# A nanobody against programmed cell death protein 6

The surface covered by the nanobody, on programmed cell death protein 6 from tapeworms (Eucestoda), was made up of helices and two loops, with charged, polar and hydrophobic side chains close together. All structures and binding effects described here came from computation, and none was measured.

Target sequence: MAGSTDHLWQIFRRIDKDGNGRLSDTEIQQALSNGTWAPFSILTVKEMIDLFSKSRSDYLNFQEFTSLWNFVQNWQNFFSACDTDNSGYIDFNELKKALTSSGYRLSDSILHFMMFKFDRQKNNVIYFDDFIRLCVMLQKLTREFRTLDTDLDGWITVGYEAFLYHMFLCFS

Starting nanobody, numbered sequentially rather than by an antibody scheme: QLQLVESGGGLVQAGGSLRLSCTASGSVAVQGWFRQGPGKEREFVAYIEVLSGDTYYADSVKGRFTISRDNAKNTLYLQMNSLKSEDTAVYYCAALISVNSRPKVWGKGTRVTVSS

Predicted complex (target, then binder):
């Protein structure tokens, strides 16, 4: 209710210093910062902008910012439910629980690979920033898979150049 | 044993509107609509990813049909506007329990007939 949309509008206006109705990557990074968690890396913020920008610009309008904020909040809720000691990071079993609770049913093999790729500090845990980066990537890949899986049977047939095209949409 | 219950089908004149509903008995990750017209194979209509809110439409219905979901009621809706005779079909609700494509669960279907 008022705590969601009105609160987000107040944040948006406060940070939109130019008053142009759009937030840049650094402004979004600032908006996501608070006293309870480490700031997101600019690379993670850029990946989120890419996920939510409908114009494929480097900026978000208020509606897109709201979608990004709700995305982060929703994943924070899943992360916090698994991080029962409030350590600010999750291990393999907690990652599996978070993704399963959100609706993924992935094998241990791919989950270990995700841990390997997103454990930036190489200490067998994933901090919230890297978890968000993982979730952004997973949503981008799922979106492209769904575009190709039009009969919703979980299988796609794609030629090499079409595969490259869809992958470059996720990573470029 | 997830169950999907459709409602809202009926007879409607061309150019008219109809709203279909589908209530799921448990958690779903993807929910959508397929249809099967007379003498035709079942075809995709629209679906929504529950987690992301992303929607997908077949080209034949884009701009005329709107899919939406009430997450609190666990109910999927299909608002069908500007109906055409070729929209005549049995409309089936379908769902996936997980995002990564498990076998679809199907409803029993609801009949939509568009008269000219």
């Amino acid at each position: 209710m008022a705590g969601s949309t009105d609160h987000l509008w107040q944040i948006f206006r406060r940070i939109d210093k130019d008053g142009n109705g759009r937030l840049s990557d650094t402004e979004i990074q600032q908006a996501l910062s608070n006293g309870t968690w480490a700031p997101f890396s600019i690379l993670t913020v850029k990946e989120m902008i890419d996920l939510f920008s409908k114009s494929r610009s480097d900026y978000l309008n208020f509606q897109e910012f709201t979608s990004l904020w709700n995305f982060v909040q929703n994943w924070q809720n899943f992360f916090s439910a698994c991080d029962t000691d409030n350590s600010g990071y999750i291990d393999f079993n907690e990652l599996k629980k978070a993704l399963t609770s959100s609706g993924y049913r992935l094998s241990d093999s791919i989950l270990h690979f995700m841990m390997f790729k997103f454990d930036r500090q190489k200490n067998n845990v994933i901090y919230f920033d890297d978890f968000i980066r993982l979730c952004v990537m997973l949503q981008k890949l799922t979106r492209e898979f769904r575009t190709l899986d039009t009969d919703l049977d979980g299988w796609i047939t794609v030629g090499y150049e079409a595969f490259l095209y869809h992958m470059f949409l996720c990573f470029s | 044993q997830l169950q999907l219950v459709e409602s809202g089908g009926g007879l409607v004149q061309a150019g008219g509107s109809l709203r279909l509903s589908c209530t799921a008995s448990g958690s779903v990750a993807v929910q959508g609509w397929f249809r099967q017209g007379p003498g035709k194979e079942r075809e995709f209509v629209a679906y929504i990813e529950v987690l992301s809110g992303d929607t997908y439409y077949a080209d034949s219905v884009k701009g005329r049909f709107t899919i939406s979901r009430d997450n609190a009621k666990n109910t999927l809706y299909l608002q069908m506007n500007s109906l055409k005779s070729e929209d005549t079909a049995v409309y089936y609700c379908a769902a996936l329990i997980s995002v990564n494509s498990r076998p679809k669960v199907w409803g029993k279907g609801t009949r939509v007939t568009v008269s000219s």

On the target's helices, Arg146 and Arg143 formed salt bridges with binder Glu49 and Asp54, respectively, while Trp75 and Ser102 met binder Leu51. The target loop from Gly103 to Leu106 lay against binder residues 98 to 100. In the other loop, target Leu152 was surrounded by binder Val30, Phe34, Tyr47, Leu96 and Lys104. Each mutant was made from the best nanobody so far, the incumbent, and compared with it.

## Leu96 to Val

Changing Leu96 to Val was predicted to be beneficial, and the mutant became the incumbent. Leucine had rested against target Leu152, which the shorter valine only grazed. Other contacts also disappeared, including a hydrogen bond from binder Lys104 to the Leu152 backbone, so the contacts did not explain the gain.

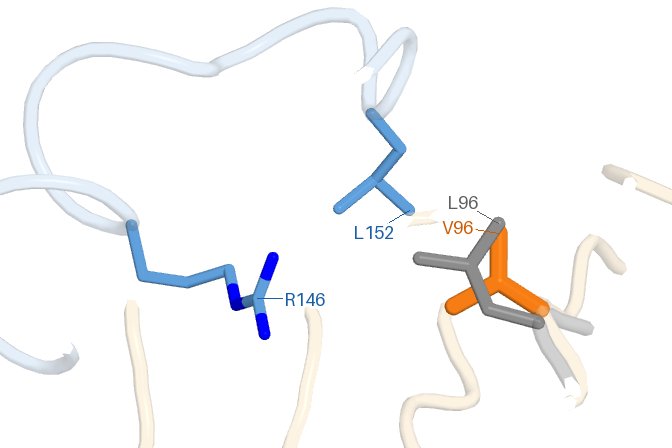
Leu96 to Val, with the old side chain in gray, the new one in orange, and target Arg146 and Leu152 in blue. Here and below, any dashes link polar atoms that lie close in one sampled model; some don't hold up in repeat predictions, and the text doesn't count them.

## Tyr47 to Phe

With Tyr47 changed to Phe, computed binding went up, and the mutation was kept. Tyrosine had hydrogen-bonded to the backbone of target Arg146 and Asp149. Phenylalanine gave up those bonds, stayed against target Leu152 and reached Thr150, while binder Val30 gained contact with target Arg146. The hydroxyl's bonds may not have repaid the cost of burying it.

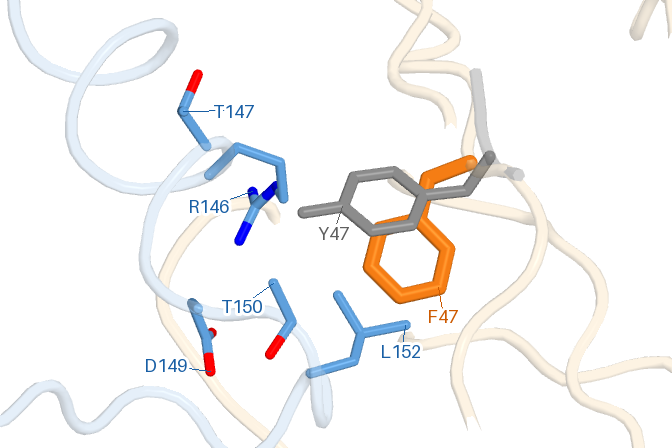
Tyr47 to Phe, with target Arg146, Asp149, Thr150 and Leu152.

## Glu49 to Gly and Ile97 to Gln

Together, Glu49 to Gly and Ile97 to Gln were predicted to be strongly deleterious, and both were dropped. The mutant could not be placed reliably on the target. Glu49 had paired with target Arg146, whereas Ile97 had no lasting target contact. The missing salt bridge was therefore the likelier cause, although this mutant could not separate the two changes.

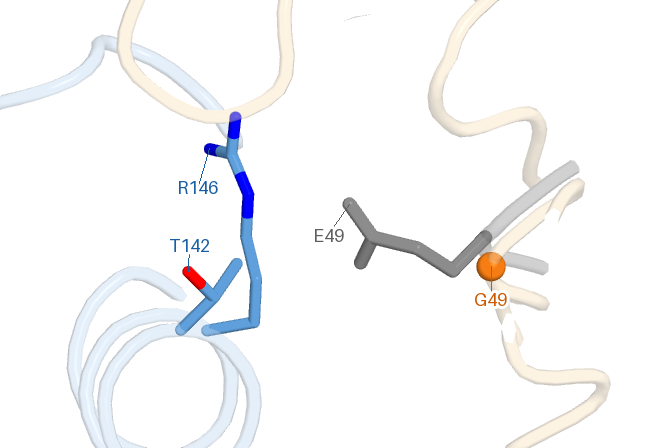
Glu49 to Gly, with target Thr142 and Arg146.

## Val99 to Met and Asn100 to Tyr

The modelled interface deteriorated sharply with Val99 to Met and Asn100 to Tyr, so the incumbent stood. Val99 had nestled against target Gly103 and Tyr104, its backbone hydrogen-bonding to Gly103 and Arg146, and Asn100 had bonded to the backbone of target Arg105. No dependable binding arrangement emerged for the mutant, perhaps because one or both larger side chains disrupted this close fit.

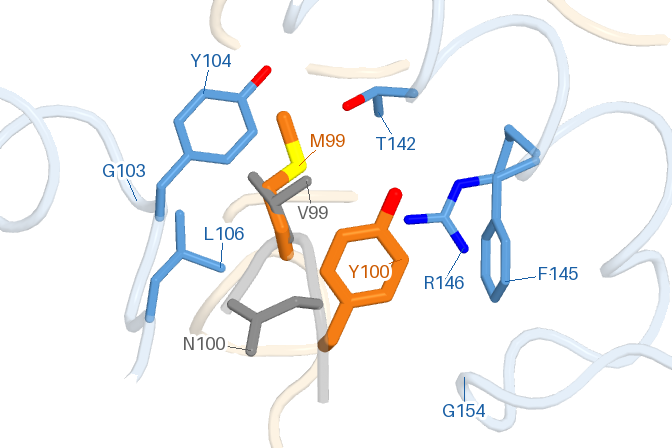
Val99 to Met and Asn100 to Tyr, with target Gly103, Tyr104, Leu106 and Arg146.

## Ile97 to Leu

Ile97 to Leu was predicted to be neutral and was not adopted. Neither isomer made sustained contact with the target. Elsewhere, binder Ser101 reached target Leu152 and binder Val30 left target Arg146, with no evident net effect.

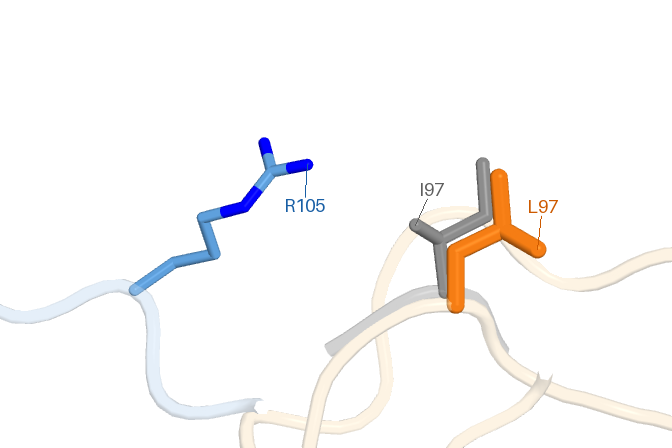
Ile97 to Leu, with target Arg105.

## Ser52 to Asp

The Ser52 to Asp mutant was predicted to bind more weakly and was set aside. Serine had touched target Gln139, and aspartate kept that contact while adding a hydrogen bond. Stripping water from a carboxylate is costly, and a bond to a neutral partner may have been too little compensation.

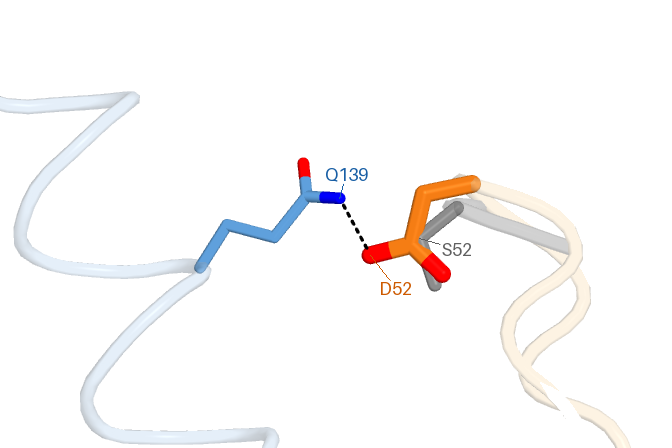
Ser52 to Asp, with target Gln139.

## Asp54 to Glu and Ser98 to Leu

Computed binding went down steeply when Asp54 to Glu was combined with Ser98 to Leu, and neither was kept. Glutamate preserved the salt bridge to target Arg143 and added a hydrogen bond to Gln139, while leucine lay against target Arg105 as serine had. Binder Leu51 lost contact with target Ser102, and binder Phe34 gained one with Thr150. These shifts neither explained so large a loss nor assigned it to one mutation.

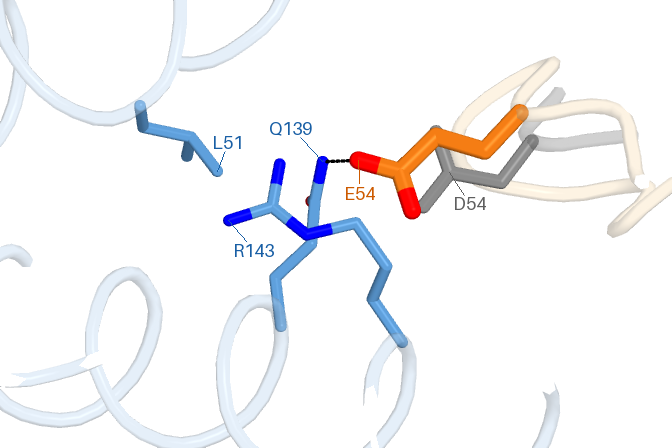
Asp54 to Glu, with target Leu51, Gln139 and Arg143.

## Tyr56 to Phe

Replacing Tyr56 with Phe was predicted to be deleterious, so tyrosine stayed. Both rings lay against target Arg143, Arg146 and Thr147, leaving no lost contact to account for the result. The hydroxyl may simply have suited these polar surroundings.

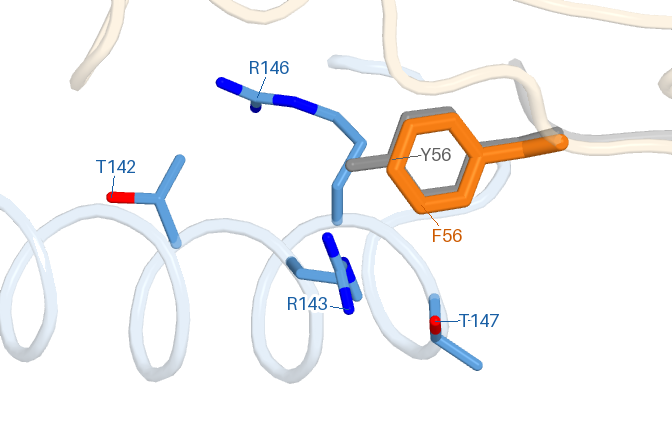
Tyr56 to Phe, with target Arg143, Arg146 and Thr147.

## Ser98 to Tyr

Ser98 to Tyr left computed binding essentially unchanged, and the incumbent remained. Tyrosine touched target Arg105 just as serine had. Room for so large a residue cast suspicion on Asp54 to Glu in the earlier pair, although leucine at position 98 could have behaved differently.

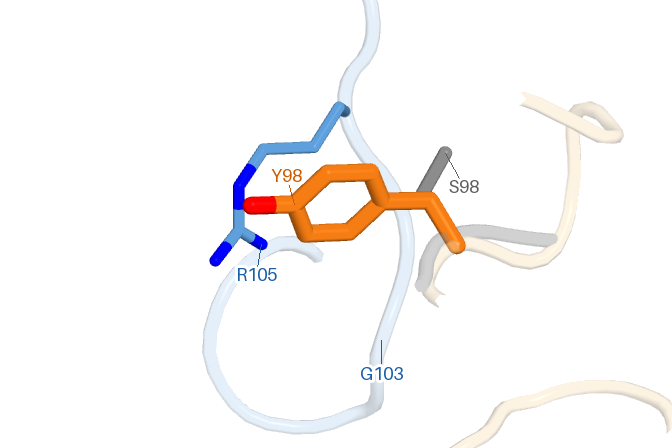
Ser98 to Tyr, with target Gly103 and Arg105.

## Leu51 to Met

Changing binder Leu51 to Met was predicted to be neutral, and leucine was retained. Both side chains contacted target Trp75 and Ser102, with methionine trading Tyr104 for Phe78. This largely aromatic patch seemed to accept either aliphatic residue about equally well.

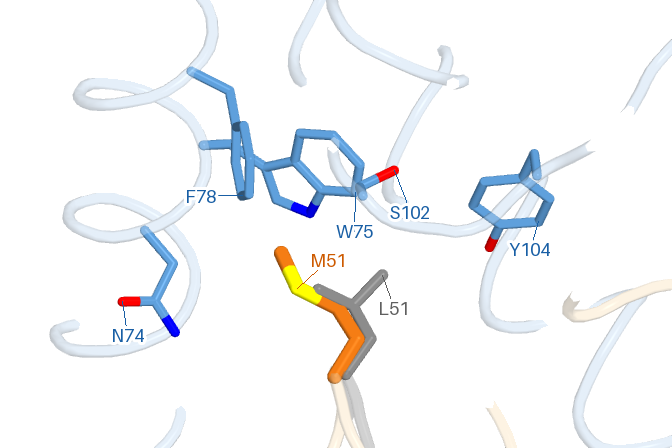
Leu51 to Met, with target Trp75, Phe78, Ser102 and Tyr104.

## Arg102 to Glu and Pro103 to Asp

The modelled interface improved with Arg102 to Glu and Pro103 to Asp, and both joined Val96 and Phe47 in the new incumbent. Arginine had lain against target Asp153, whereas glutamate only brushed target Arg105. Position 103 had no persistent target contact before or after. The added negative charge may have suited the target's nearby arginines, or removing proline may have relaxed the binder loop, but neither mutation was tested alone.

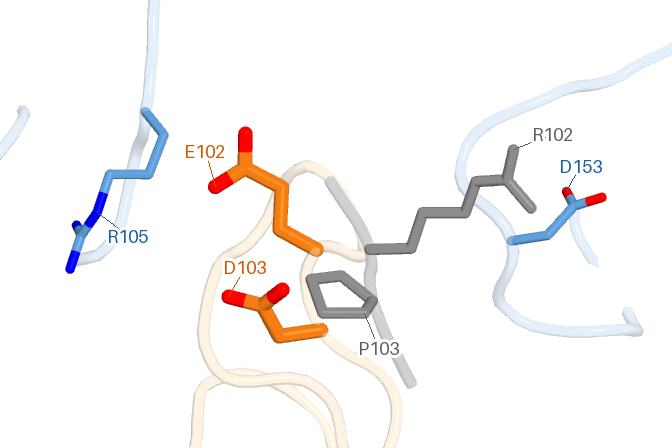
Arg102 to Glu and Pro103 to Asp, with target Arg105 and Asp153.

## Ser98 to Thr

The Ser98 to Thr mutant was predicted to bind about as tightly as the incumbent and did not replace it. Threonine maintained the contact with target Arg105, and binder Leu51 picked up one with target Tyr104. As with tyrosine, extra bulk at position 98 appeared to be tolerated without being useful.

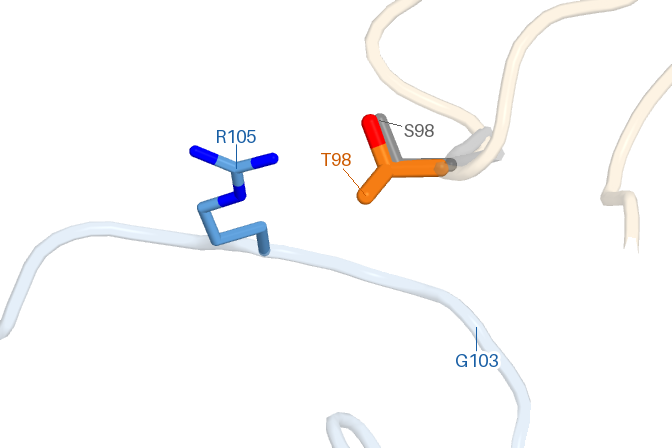
Ser98 to Thr, with target Gly103 and Arg105.

## Phe47 to Trp and Leu51 to Phe

Pairing Phe47 to Trp with Leu51 to Phe lowered computed binding, and the mutant was discarded. In the incumbent, Phe47 touched target Arg146, Thr150 and Leu152, and tryptophan extended this to Asp149 and Asp151. Phe51 kept leucine's partners, target Trp75 and Ser102. However, target Arg146 lost its contact with binder Val30 and its hydrogen bond with binder Ser101, suggesting that one or both larger residues displaced their neighbors.

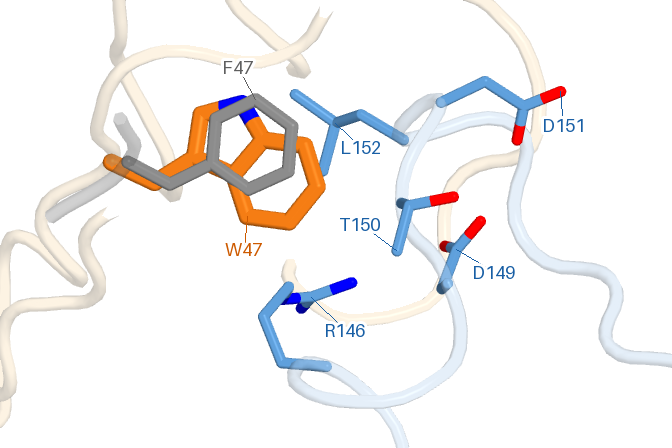
Phe47 to Trp, with target Arg146 and Asp149 through Leu152.

## Asp54 to Phe

Asp54 to Phe was predicted to weaken binding and was not carried forward. The ring reached the target's Leu51, Phe52, Gln139 and Arg143, but could not reproduce aspartate's salt bridge with Arg143. Broader contact apparently did not make up for the lost charge pair.

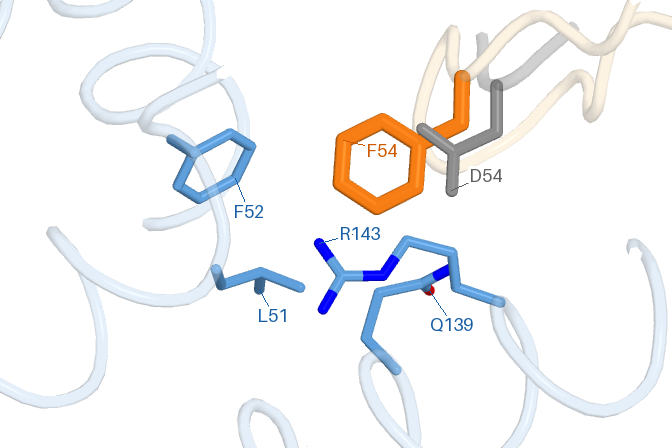
Asp54 to Phe, with target Leu51, Phe52, Gln139 and Arg143.

## Ser52 to Thr and Lys104 to Tyr

A mutant carrying Ser52 to Thr and Lys104 to Tyr was predicted to bind much more weakly, leaving the incumbent in place. Threonine still touched target Gln139, and tyrosine still touched target Leu152, but lysine's hydrogen bond to the Asp151 backbone was gone. Binder Ser101 also lost its bonds to target Arg146 and Asp149. Damage to this polar network was a plausible cause, though neither mutation was isolated.

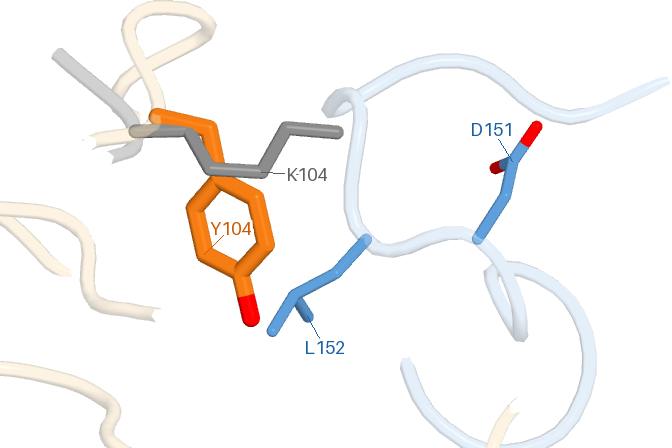
Lys104 to Tyr, with target Asp151 and Leu152.

## Glu49 to Tyr

Glu49 to Tyr was predicted to be highly deleterious and was rejected. It removed the carboxylate that had paired with target Arg146, and the nanobody's placement became uncertain. Together with the earlier glycine-containing mutant, this suggested a need for negative charge here, although the ring's bulk could also have interfered.

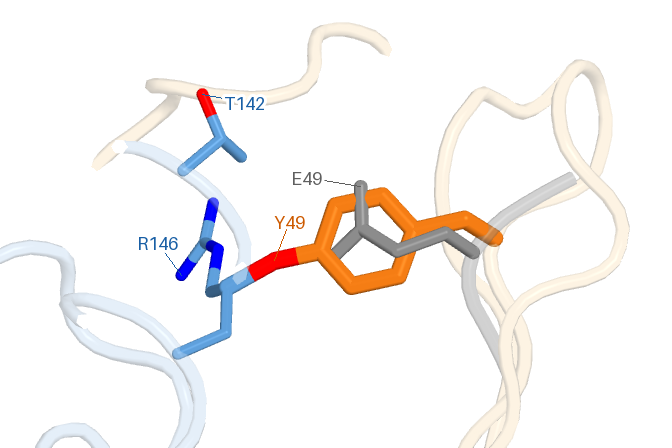
Glu49 to Tyr, with target Thr142 and Arg146.

## Ser101 to Leu

When Ser101 became Leu, the modelled interface deteriorated severely, so serine was kept. Its hydroxyl had hydrogen-bonded to target Arg146 and Asp149, whereas leucine merely pressed against Arg146, Leu152 and Gly154. Binder Val30, Phe47 and Tyr56 also lost contacts, as though a site suited to a small polar residue had been wedged open.

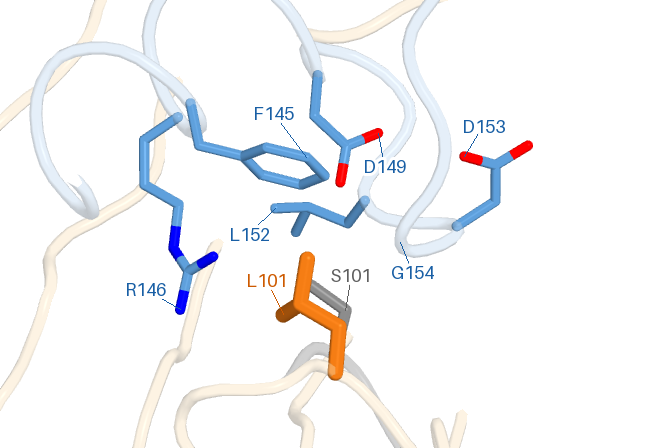
Ser101 to Leu, with target Arg146, Asp149, Leu152 and Gly154.

## Tyr56 to Asp

Computed binding fell far below the incumbent's with Tyr56 to Asp, and the mutation was dropped. Tyrosine had covered target Arg143, Arg146 and Thr147, while aspartate scarcely reached the latter two. The loss exceeded that with phenylalanine, suggesting that the ring mattered as well as its hydroxyl, and that an acid could not replace it even beside arginines.

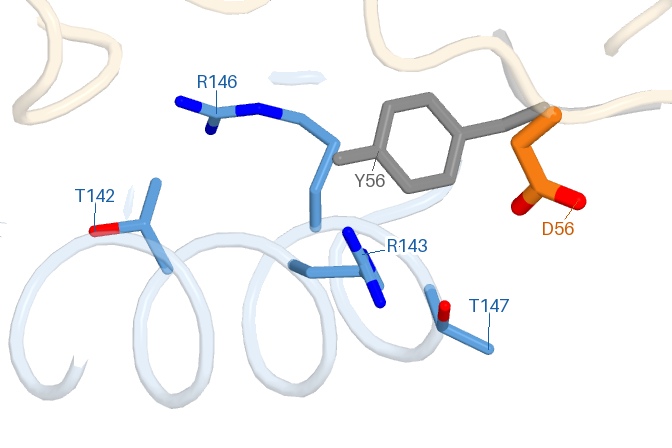
Tyr56 to Asp, with target Arg143, Arg146 and Thr147.

## Tyr47 to Phe, Leu96 to Val, Arg102 to Glu and Pro103 to Asp combined

The best design overall carried these four mutations. It was predicted to bind much more tightly than the starting nanobody, and its interface was modelled with confidence.

Final sequence: QLQLVESGGGLVQAGGSLRLSCTASGSVAVQGWFRQGPGKEREFVAFIEVLSGDTYYADSVKGRFTISRDNAKNTLYLQMNSLKSEDTAVYYCAAVISVNSEDKVWGKGTRVTVSS

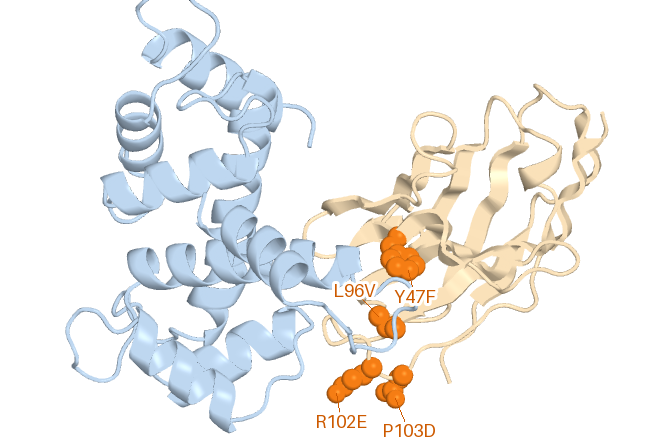
The final complex, with the target in pale blue, the binder in pale orange and the side chains changed from the start as orange spheres.

The predictions favored a binder organized around target Arg146. That arginine met an acid at binder position 49, a small hydrogen-bonding side chain at 101, the backbone of Val99, and aromatic rings at 47 and 56. Phenylalanine was preferred at 47 and tyrosine at 56, so the value of a hydroxyl depended on its setting. Around this center, binder Asp54 paired with target Arg143, and binder Lys104 bonded to the backbone of target Asp151. Binder Val30, Phe34 and Phe47 gave target Leu152 hydrophobic cover, with valine preferred over leucine at nearby position 96.

There was more freedom at binder position 51, which accepted leucine or methionine against target Trp75, at 97, which accepted isoleucine or leucine, and at 98, which accepted serine, threonine or tyrosine. Acidic residues at 102 and 103 were favored as a pair.

The predictions argued against removing either salt-bridging acid, placing aspartate at 52 or 56, putting a bulky hydrophobic residue at 101, or enlarging 99 and 100 together. The paired changes at 47 and 51, 52 and 104, and 54 and 98 were also disfavored. Added contacts alone were a poor guide to computed binding, which tended to fall when the polar network around target Arg143 and Arg146 was disturbed.